# Mutating a minibinder against Legionella Hbp

The target is the hemin binding protein Hbp from Legionella.

Target sequence: MTLKSLSIAFVSALVISGSSFAFNSPSSCPDANLIKSTKMALAQTLLRDMYLTYNLSKYGTQNSWLFTMGPIPAESAEKAVAEGNKRLVNLSGNPVPQQDEEEIWVCVYNMRDDHTLAVAFQSDSMLSPLKVKQLLNTRH

Starting binder sequence: MSKATVTKIETEDGVTLQLDVTAANEEEALIIRALALAIGKMFGFPPGKSPKLSKEDEKKFEKQLKELAEEFNKNPSSSSNPESFRLRFPVPKN

This is the structural model for those sequences.
Amino acid sequence: MTLKSLSIAFVSALVISGSSFAFNSPSSCPDANLIKSTKMALAQTLLRDMYLTYNLSKYGTQNSWLFTMGPIPAESAEKAVAEGNKRLVNLSGNPVPQQDEEEIWVCVYNMRDDHTLAVAFQSDSMLSPLKVKQLLNTRH
Amino acid sequence: MSKATVTKIETEDGVTLQLDVTAANEEEALIIRALALAIGKMFGFPPGKSPKLSKEDEKKFEKQLKELAEEFNKNPSSSSNPESFRLRFPVPKN
């Protein structure tokens, strides 16, 4: 039962769907090549000398996605972004959107190096236009 | 107040390491969730199966999660719209 601790309990595989409530259901994950060409824009420290790099984009889908990649050891946020962009060459995969226990849609990508996680989180239902602008403004 | 807590749950089937987080906002919640999943990846967790960890590796993983939580707790944020979540990392026996 390996996925139950980190993902949703998919109890309702049933098609009670037909509800407009599925408007937030993404049909596809961001394309890995678009992620690579868009690059990482920002980094958030949570641990000393350890960062999560991220960017926000639609990546050619109908939804907005917060793409994250880490952990990245670095001396600063700027160096973390540079290292993250260097590691993007290792990104691959064509995932399908999965919904976790918190009902957040996620896309999990492969990284050739074993210690880097690459995940996109759907953000349409959780971010306002003002929050998106604020997030993008931290690039500069 | 934002806060993260790691709990070790022992059962007959093994150990589950549980991370409980209350974050100040959605962005903070998604970021610490991503970091916790990245740590889990280093030890062979999702996507896929729960790894069979040696007791040494289980202890290292627990320590890494606790260090993440401790670092998160050093700079607590006030919140008007807190976001809470829970991650579980089951480590089966043997």
């Amino acid at each position: 039962m390996t996925l139950k601790s980190l993902s949703i309990a998919f109890v309702s595989a049933l098609v009670i769907s037909g509800s407009s409530f599925a408007f937030n259901s993404p049909s596809s994950c961001p394309d890995a090549n678009l992620i690579k060409s868009t690059k990482m824009a920002l980094a958030q420290t949570l641990l000393r000398d350890m960062y999560l790099t991220y960017n926000l984009s639609k990546y050619g889908t109908q939804n907005s996605w917060l793409f994250t990649m880490g952990p990245i050891p670095a001396e600063s946020a700027e160096k973390a972004v540079a290292e993250g962009n260097k590691r993007l060459v290792n990104l691959s995969g064509n995932p399908v959107p999965q919904q976790d226990e918190e009902e957040i849609w996620v896309c999990v990508y492969n990284m050739r190096d074993d210690h880097t996680l690459a995940v996109a989180f759907q953000s349409d239902s959780m971010l306002s236009p003002l929050k998106v602008k604020q997030l993008l403004n931290t690039r500069h | 107040m934002s806060k993260a807590t790691v709990t070790k749950i022992e059962t007959e089937d093994g150990v589950t390491l549980q991370l409980d987080v209350t974050a100040a906002n959605e962005e903070e919640a998604l970021i610490i969730r991503a970091l916790a999943l990245a740590i889990g990846k280093m030890f062979g967790f999702p996507p896929g199966k729960s790894p069979k960890l040696s007791k040494e590796d289980e202890k290292k993983f627990e320590k890494q999660l606790k260090e993440l939580a401790e670092e998160f707790n050093k700079n607590p944020s006030s919140s008007s719209n807190p976001e809470s979540f829970r991650l579980r990392f089951p480590v089966p026996k043997n």

Every structure and every binding outcome here is a computational prediction, not an experimental measurement.

## Leu68 to Val

Changing binder Leu68 to Val leaves the ranking about the same, and the starting design remains the reference. The leucine, in the second helix, rests against target Leu46. The variant cannot be placed on the target with confidence, so whether the shorter valine keeps that contact is unknown.

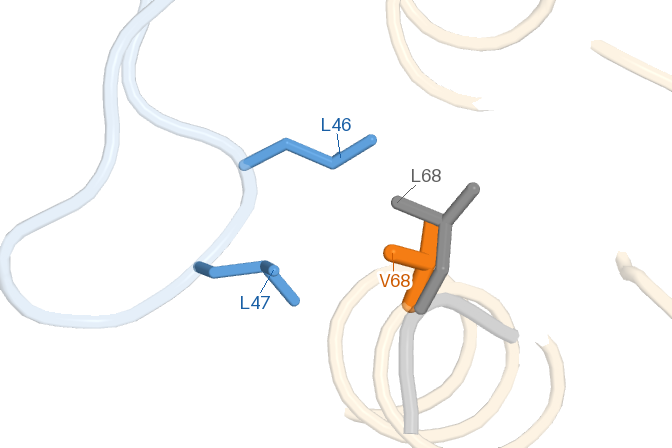
Leu68 to Val, laid onto the reference pose, with the old side chain gray, the new one orange, and target Leu46 and Leu47 blue. Throughout, dashed lines are the polar contacts of just the one model drawn; only those that persist from model to model count as bonds in the text.

## Glu27 to Ile

The mutation Glu27 to Ile, in the binder's first helix, is strongly favored by the calculation, and this variant becomes the reference. Glutamate lies against target Leu135, whereas isoleucine meets target Ser125 and Val132 in a shifted pose. Neighboring binder Glu26 gains hydrogen bonds to target Ser123 and the backbone of Ser125. Removing a charge from a largely nonpolar patch probably helps, and the new hydrogen bonds may add to the gain.

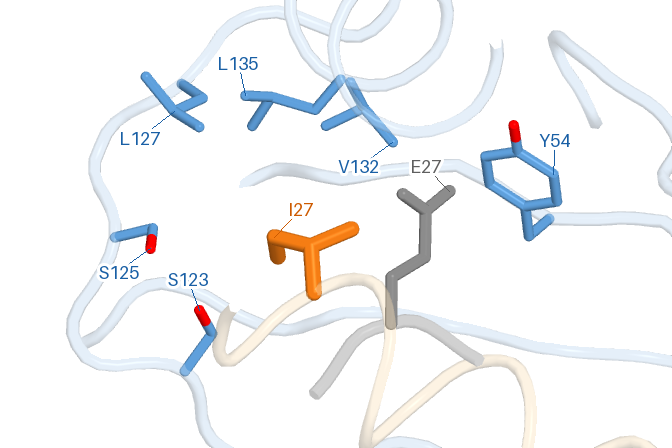
Glu27 to Ile among target Tyr54, Ser123, Ser125, Val132 and Leu135.

## Ala34 to Trp

With Ala34 to Trp, the binder scores far below the reference. The alanine sits midway along the first helix, its methyl group against target Leu52, Thr68 and Phe121. No reliable pose emerges with tryptophan. The likely reason is that an indole ring cannot fit where the helix approaches the target so closely.

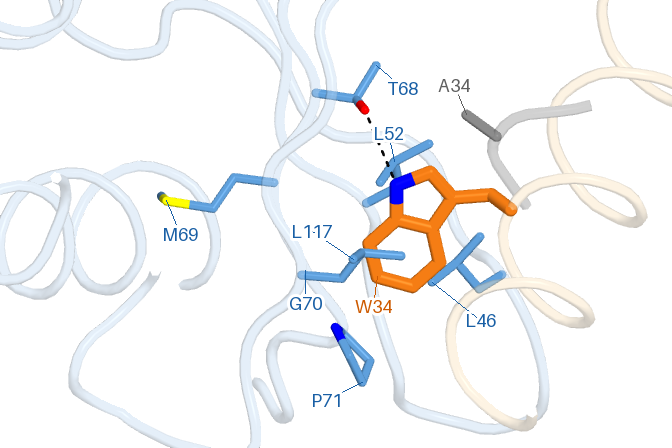
Ala34 to Trp near target Leu46, Leu52, Thr68 and Pro71.

## Leu37 to Val, Met42 to Phe and Asn75 to Tyr

A variant combining Leu37 to Val, Met42 to Phe and Asn75 to Tyr ranks far lower than the reference. Binder Leu37 contacts target Phe121, but valine only grazes target Leu117. Binder Met42 contacts target Pro71, while phenylalanine finds no lasting partner. In a binder loop, the backbone hydrogen bond from Asn75 to target Arg139 gives way to tyrosine leaning on that arginine. The pose also moves, and binder Glu26 loses its hydrogen bonds to target Ser125. Any of these losses could contribute.

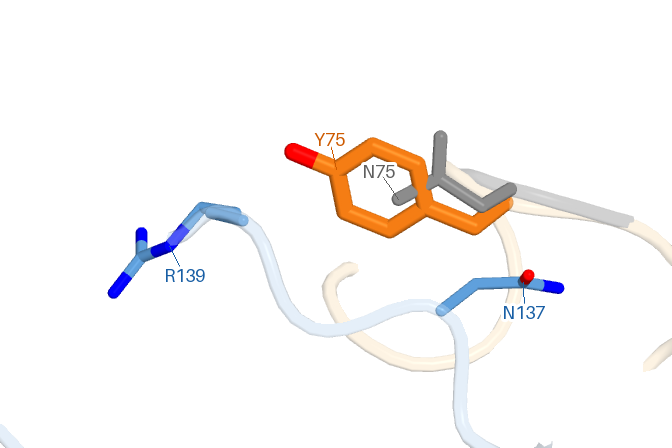
Asn75 to Tyr beside target Asn137 and Arg139, with the old binder laid onto the new pose.

## Pro76 to Ser

The calculation is essentially indifferent to Pro76 to Ser, and the reference stands. Both side chains at this binder loop position only brush target Arg139, so exchanging a rigid ring for a small polar group alters little at the interface.

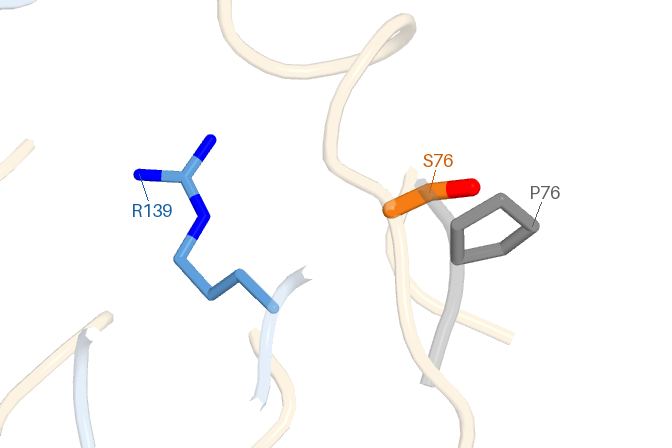
Pro76 to Ser beside target Arg139.

## Pro76 to Ala

At the same position, Pro76 to Ala also scores about level with the reference and is not kept. The faint contact with target Arg139 disappears. So do the contact of binder Glu28 with target Leu136 and the backbone hydrogen bond from binder Phe72 to target Arg139, which suggests that these interactions count for little.

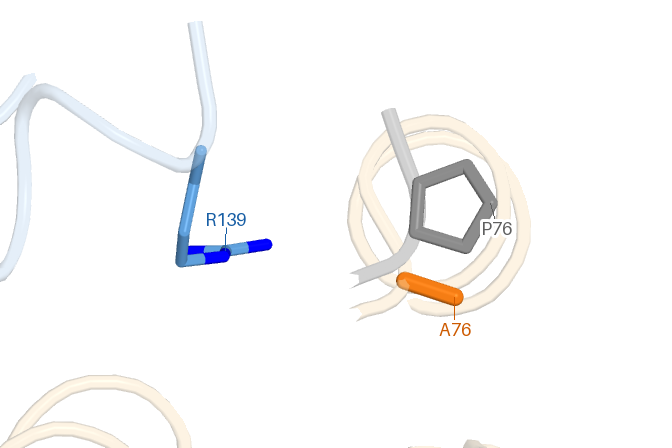
Pro76 to Ala next to target Arg139.

## Thr11 to Asp

The variant carrying Thr11 to Asp ranks higher and becomes the reference, with Ile27 retained. Position 11 lies in the binder's first strand, where neither residue makes a persistent contact with the target. The contacts do not explain this gain.

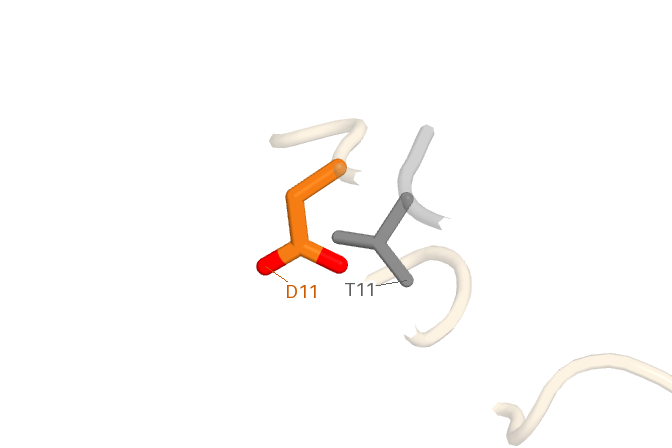
Thr11 to Asp, with no target residue close enough to be drawn.

## Glu26 to Arg, Ile39 to Tyr and Phe89 to Leu

Together, Glu26 to Arg, Ile39 to Tyr and Phe89 to Leu are disfavored by the calculation. Binder Glu26 forms hydrogen bonds with target Ser123 and Ser125 and with the backbone of Asp124 and Ser125, despite the nearby negative charge of Asp124. Arginine removes that repulsion but bonds instead to the backbone of target Gln122 and Ser123.

Binder position 39 touches target Leu46 with either side chain, and position 89 has no regular partner in either form. Losing a carboxylate that can accept hydrogen bonds from both hydroxyls and backbone amides is a plausible cause, although this variant does not isolate it.

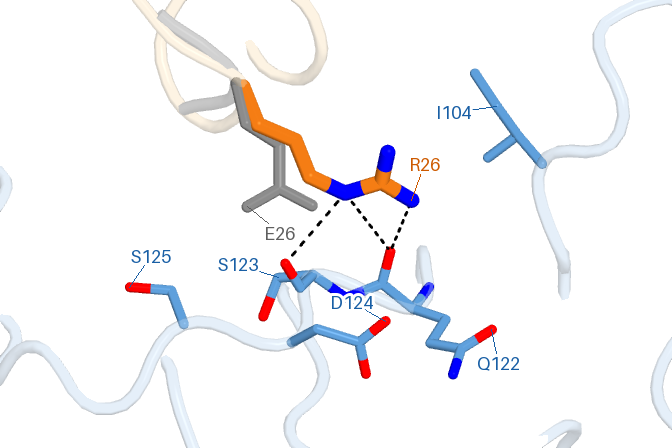
Glu26 to Arg beside target Gln122, Ser123, Asp124 and Ser125.

## Pro90 to Tyr

Mutating Pro90 to Tyr makes no appreciable difference to the ranking, so proline stays. Neither residue at this site in the binder's third strand holds a contact with the target, and the aromatic ring apparently adds nothing to the interface.

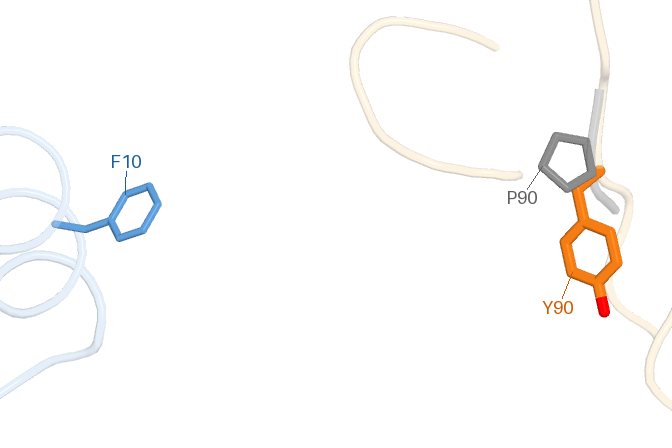
Pro90 to Tyr, shown with target Phe10.

## Ala38 to Ser

With Ala38 to Ser, the binder scores above the reference and replaces it. Alanine, in the first helix, touches target Pro71, and serine reaches both Pro71 and Gly70. Elsewhere, binder Pro47 gains a contact with target Val108. A glycine leaves the target's backbone accessible, and serine may be just large enough to improve the fit there without crowding it.

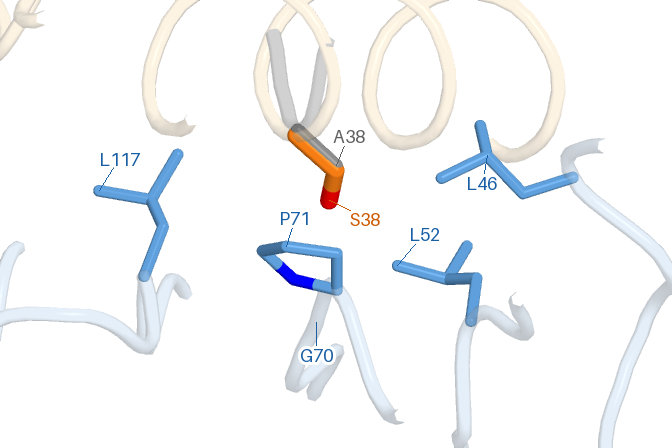
Ala38 to Ser near target Leu46, Leu52, Gly70 and Pro71.

## Leu30 to Phe

The mutation Leu30 to Phe is heavily disfavored by the calculation. This leucine of the binder's first helix nestles among target Leu66, Ile104 and Phe121, and the phenylalanine variant has no dependable pose. Both side chains are hydrophobic, so shape is the likelier problem: a larger, flat ring may not fit a hollow that accepts branched leucine.

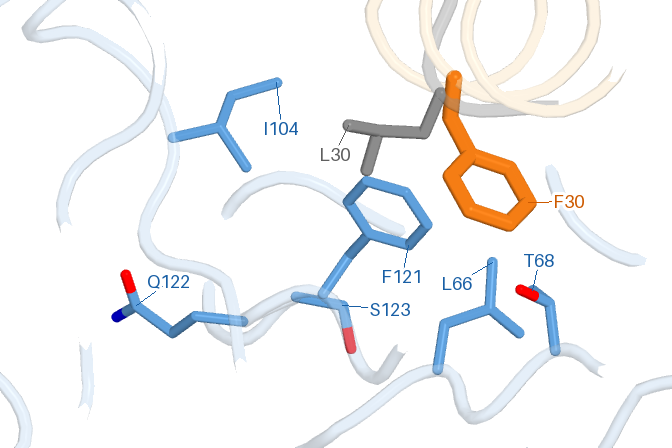
Leu30 to Phe among target Leu66, Thr68, Ile104 and Phe121.

## Ile31 to Val, Ala34 to Lys and Lys41 to Arg

Combining Ile31 to Val, Ala34 to Lys and Lys41 to Arg gives a variant that ranks far lower. In the reference, binder Ile31 contacts target Gln44, Leu52, Tyr54, Leu66 and Leu136, while binder Ala34 faces target Leu52, Thr68 and Phe121. Binder Lys41 runs along target Pro71, His115, Thr116 and Leu117 and forms a salt bridge with Asp114.

The variant's placement is too uncertain to assign new contacts. A long, charged lysine at position 34 is a natural suspect, given the result with tryptophan, but the other mutations may share the blame.

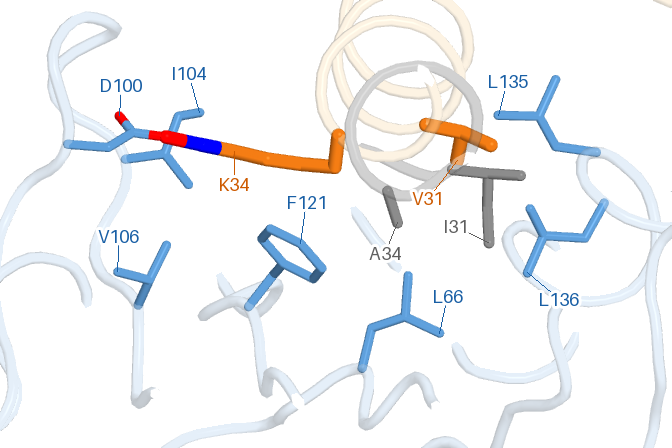
Ala34 to Lys and Ile31 to Val, with target Leu66, Asp100, Ile104, Phe121 and Leu136.

## Arg33 to Met, Leu37 to Val and Lys41 to Ile

The variant with Arg33 to Met, Leu37 to Val and Lys41 to Ile scores far below the reference. Binder Arg33 pairs with target Asp100 and lies against Glu102, Ile104 and Phe121. Binder Leu37 also touches target Phe121, and binder Lys41 pairs with target Asp114. The mutations remove both positive charges and shorten the leucine, and no trustworthy pose results. Loss of the salt bridges probably matters, though it cannot be separated from the changes in shape.

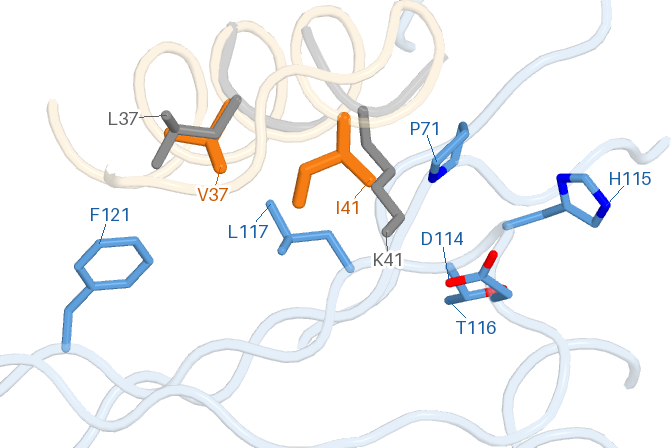
Lys41 to Ile and Leu37 to Val, laid onto the reference pose, near target Pro71, Asp114, Leu117 and Phe121.

## Gln64 to Asp, Ser77 to Lys and Arg88 to Ala

The combination of Gln64 to Asp, Ser77 to Lys and Arg88 to Ala is favored by the calculation, and all three enter the reference. In the binder's second helix, Asp64 keeps glutamine's contact with target Leu47 and adds a salt bridge to Arg48. At loop position 77, a glancing contact with target Arg139 is replaced by a hydrogen bond to the backbone of target Leu135. Position 88 gives up a marginal contact with target Glu101.

Elsewhere, binder Ile39 gains a contact with target Leu47, while binder Ser2 and Glu28 lose their interactions with target Arg139. The new polar pairings may outweigh those losses, but the credit belongs to the set.

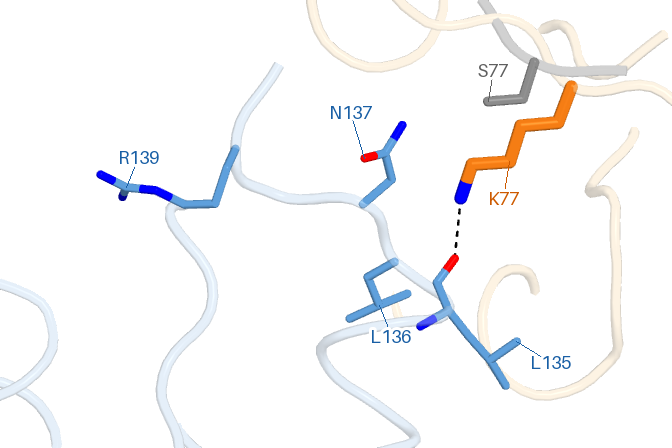
Ser77 to Lys beside target Leu135, Leu136, Asn137 and Arg139.

## Pro47 to Phe

Changing Pro47 to Phe yields a variant that ranks alongside the reference and is not adopted. From a binder loop, proline contacts target Phe10, Val108 and Leu117. Phenylalanine keeps the latter two and exchanges Phe10 for Val11 and Val119. One set of nonpolar contacts seems to serve about as well as the other.

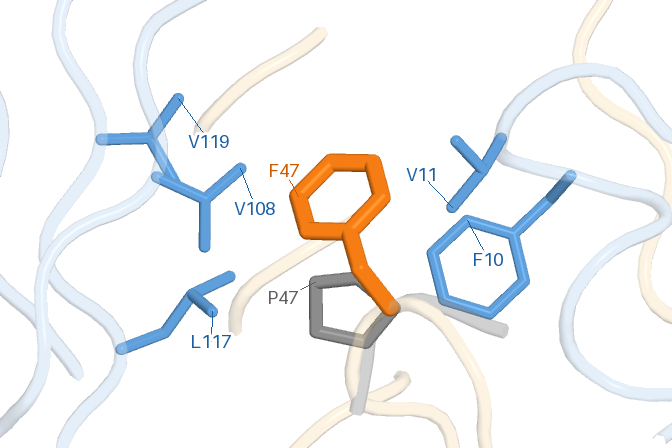
Pro47 to Phe among target Phe10, Val11, Val108, Leu117 and Val119.

## Pro46 to Thr

Pro46 to Thr is neither favored nor disfavored to any clear degree, and the reference is unchanged. Neither side chain at this binder loop position engages the target consistently, which fits the neutral result.

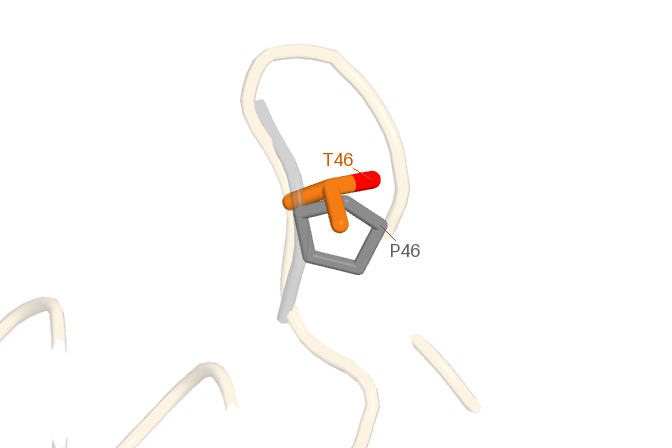
Pro46 to Thr, with no target residue near enough to appear.

## Leu35 to Val, Leu37 to Phe and Met42 to Ile

With Leu35 to Val, Leu37 to Phe and Met42 to Ile, the binder ranks lower. Binder Val35 keeps the contacts with target Leu46 and Leu52 but no longer reaches Gln44, and binder Ile39 loses target Leu46. Position 37 still meets target Phe121, while position 42 keeps target Pro71 and adds Met50. Looser packing around target Leu46 may be responsible, as may the placement of two beta-branched residues in a helix, which generally accommodates leucine and methionine more readily.

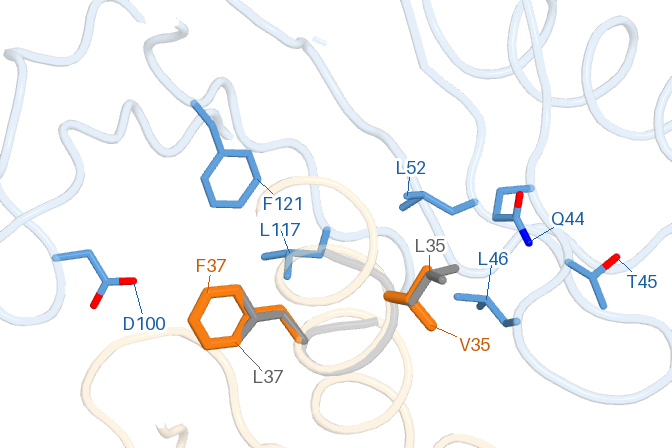
Leu35 to Val and Leu37 to Phe, with target Gln44, Leu46, Leu52 and Phe121.

## Glu28 to Ser

The variant carrying Glu28 to Ser scores about the same as the reference, so glutamate is retained. Binder Glu28, in the first helix, leans on target Leu136, which the shorter serine scarcely reaches. That contact appears to contribute little.

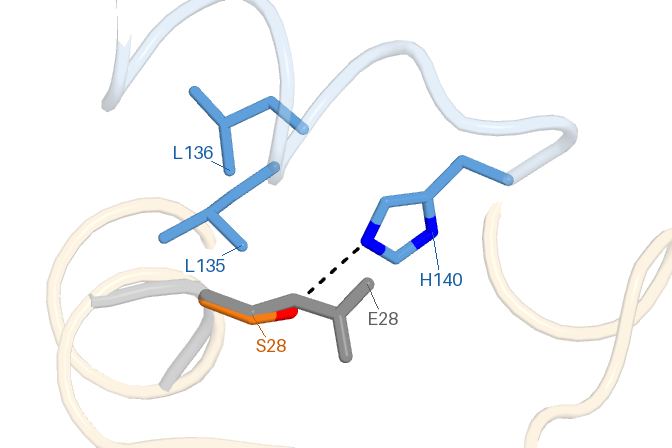
Glu28 to Ser near target Leu135, Leu136 and His140.

## The resulting design

The best design carries Thr11 to Asp, Glu27 to Ile, Ala38 to Ser, Gln64 to Asp, Ser77 to Lys and Arg88 to Ala. It ranks far higher than the starting design in predicted binding, and its interface is modelled with confidence.

Final binder sequence: MSKATVTKIEDEDGVTLQLDVTAANEIEALIIRALALSIGKMFGFPPGKSPKLSKEDEKKFEKDLKELAEEFNKNPKSSSNPESFRLAFPVPKN

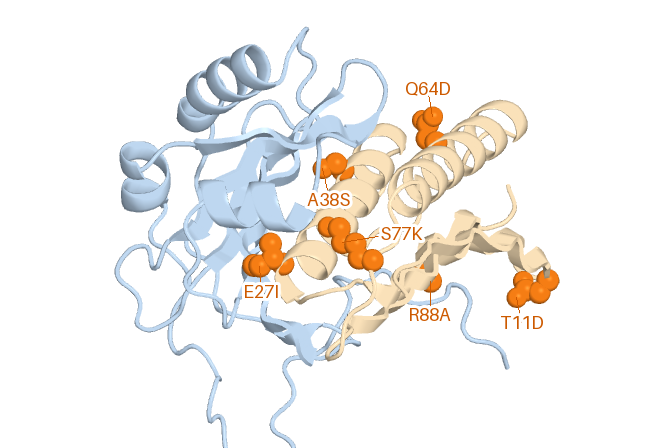
The whole final complex, with the target pale blue, the binder pale orange and the side chains that differ from the start as orange spheres.

## What Hbp asks of a binder

The predictions favor an interface carried by the binder's first helix, laid across a largely nonpolar face of the target's strands that includes Leu46, Leu52, Leu66 and Phe121. Single mutations give the firmest guidance. They favor hydrophobic isoleucine over glutamate at binder position 27, near target Val132; leucine over an aromatic ring at 30; a small residue at 34; and serine over alanine at 38, against target Gly70 and Pro71. Binder Ile31, Leu35, Leu37, Ile39 and Met42 complete the nonpolar surface, though they are varied only in combinations.

Around this core, the calculation favors designs with matched polar partners. Binder Glu26 bonds to the target loop from Ser123 to Ser125, binder Arg33 and Lys41 face target Asp100 and Asp114, binder Asp64 and Glu67 face target Arg48, and binder Lys77 reaches the backbone of target Leu135. These preferences rest on modelled contacts and grouped mutations, so their individual weights are unknown. Binder Asp11 is favored without an evident contact, and positions 28, 46, 47, 68, 76 and 90 tolerate the substitutions tried.

The predictions argue most directly against added bulk at binder positions 30 and 34. With less certainty, they also argue against removing the charges at 33 and 41, reversing the charge at 26, and trimming the leucines at 35 and 37.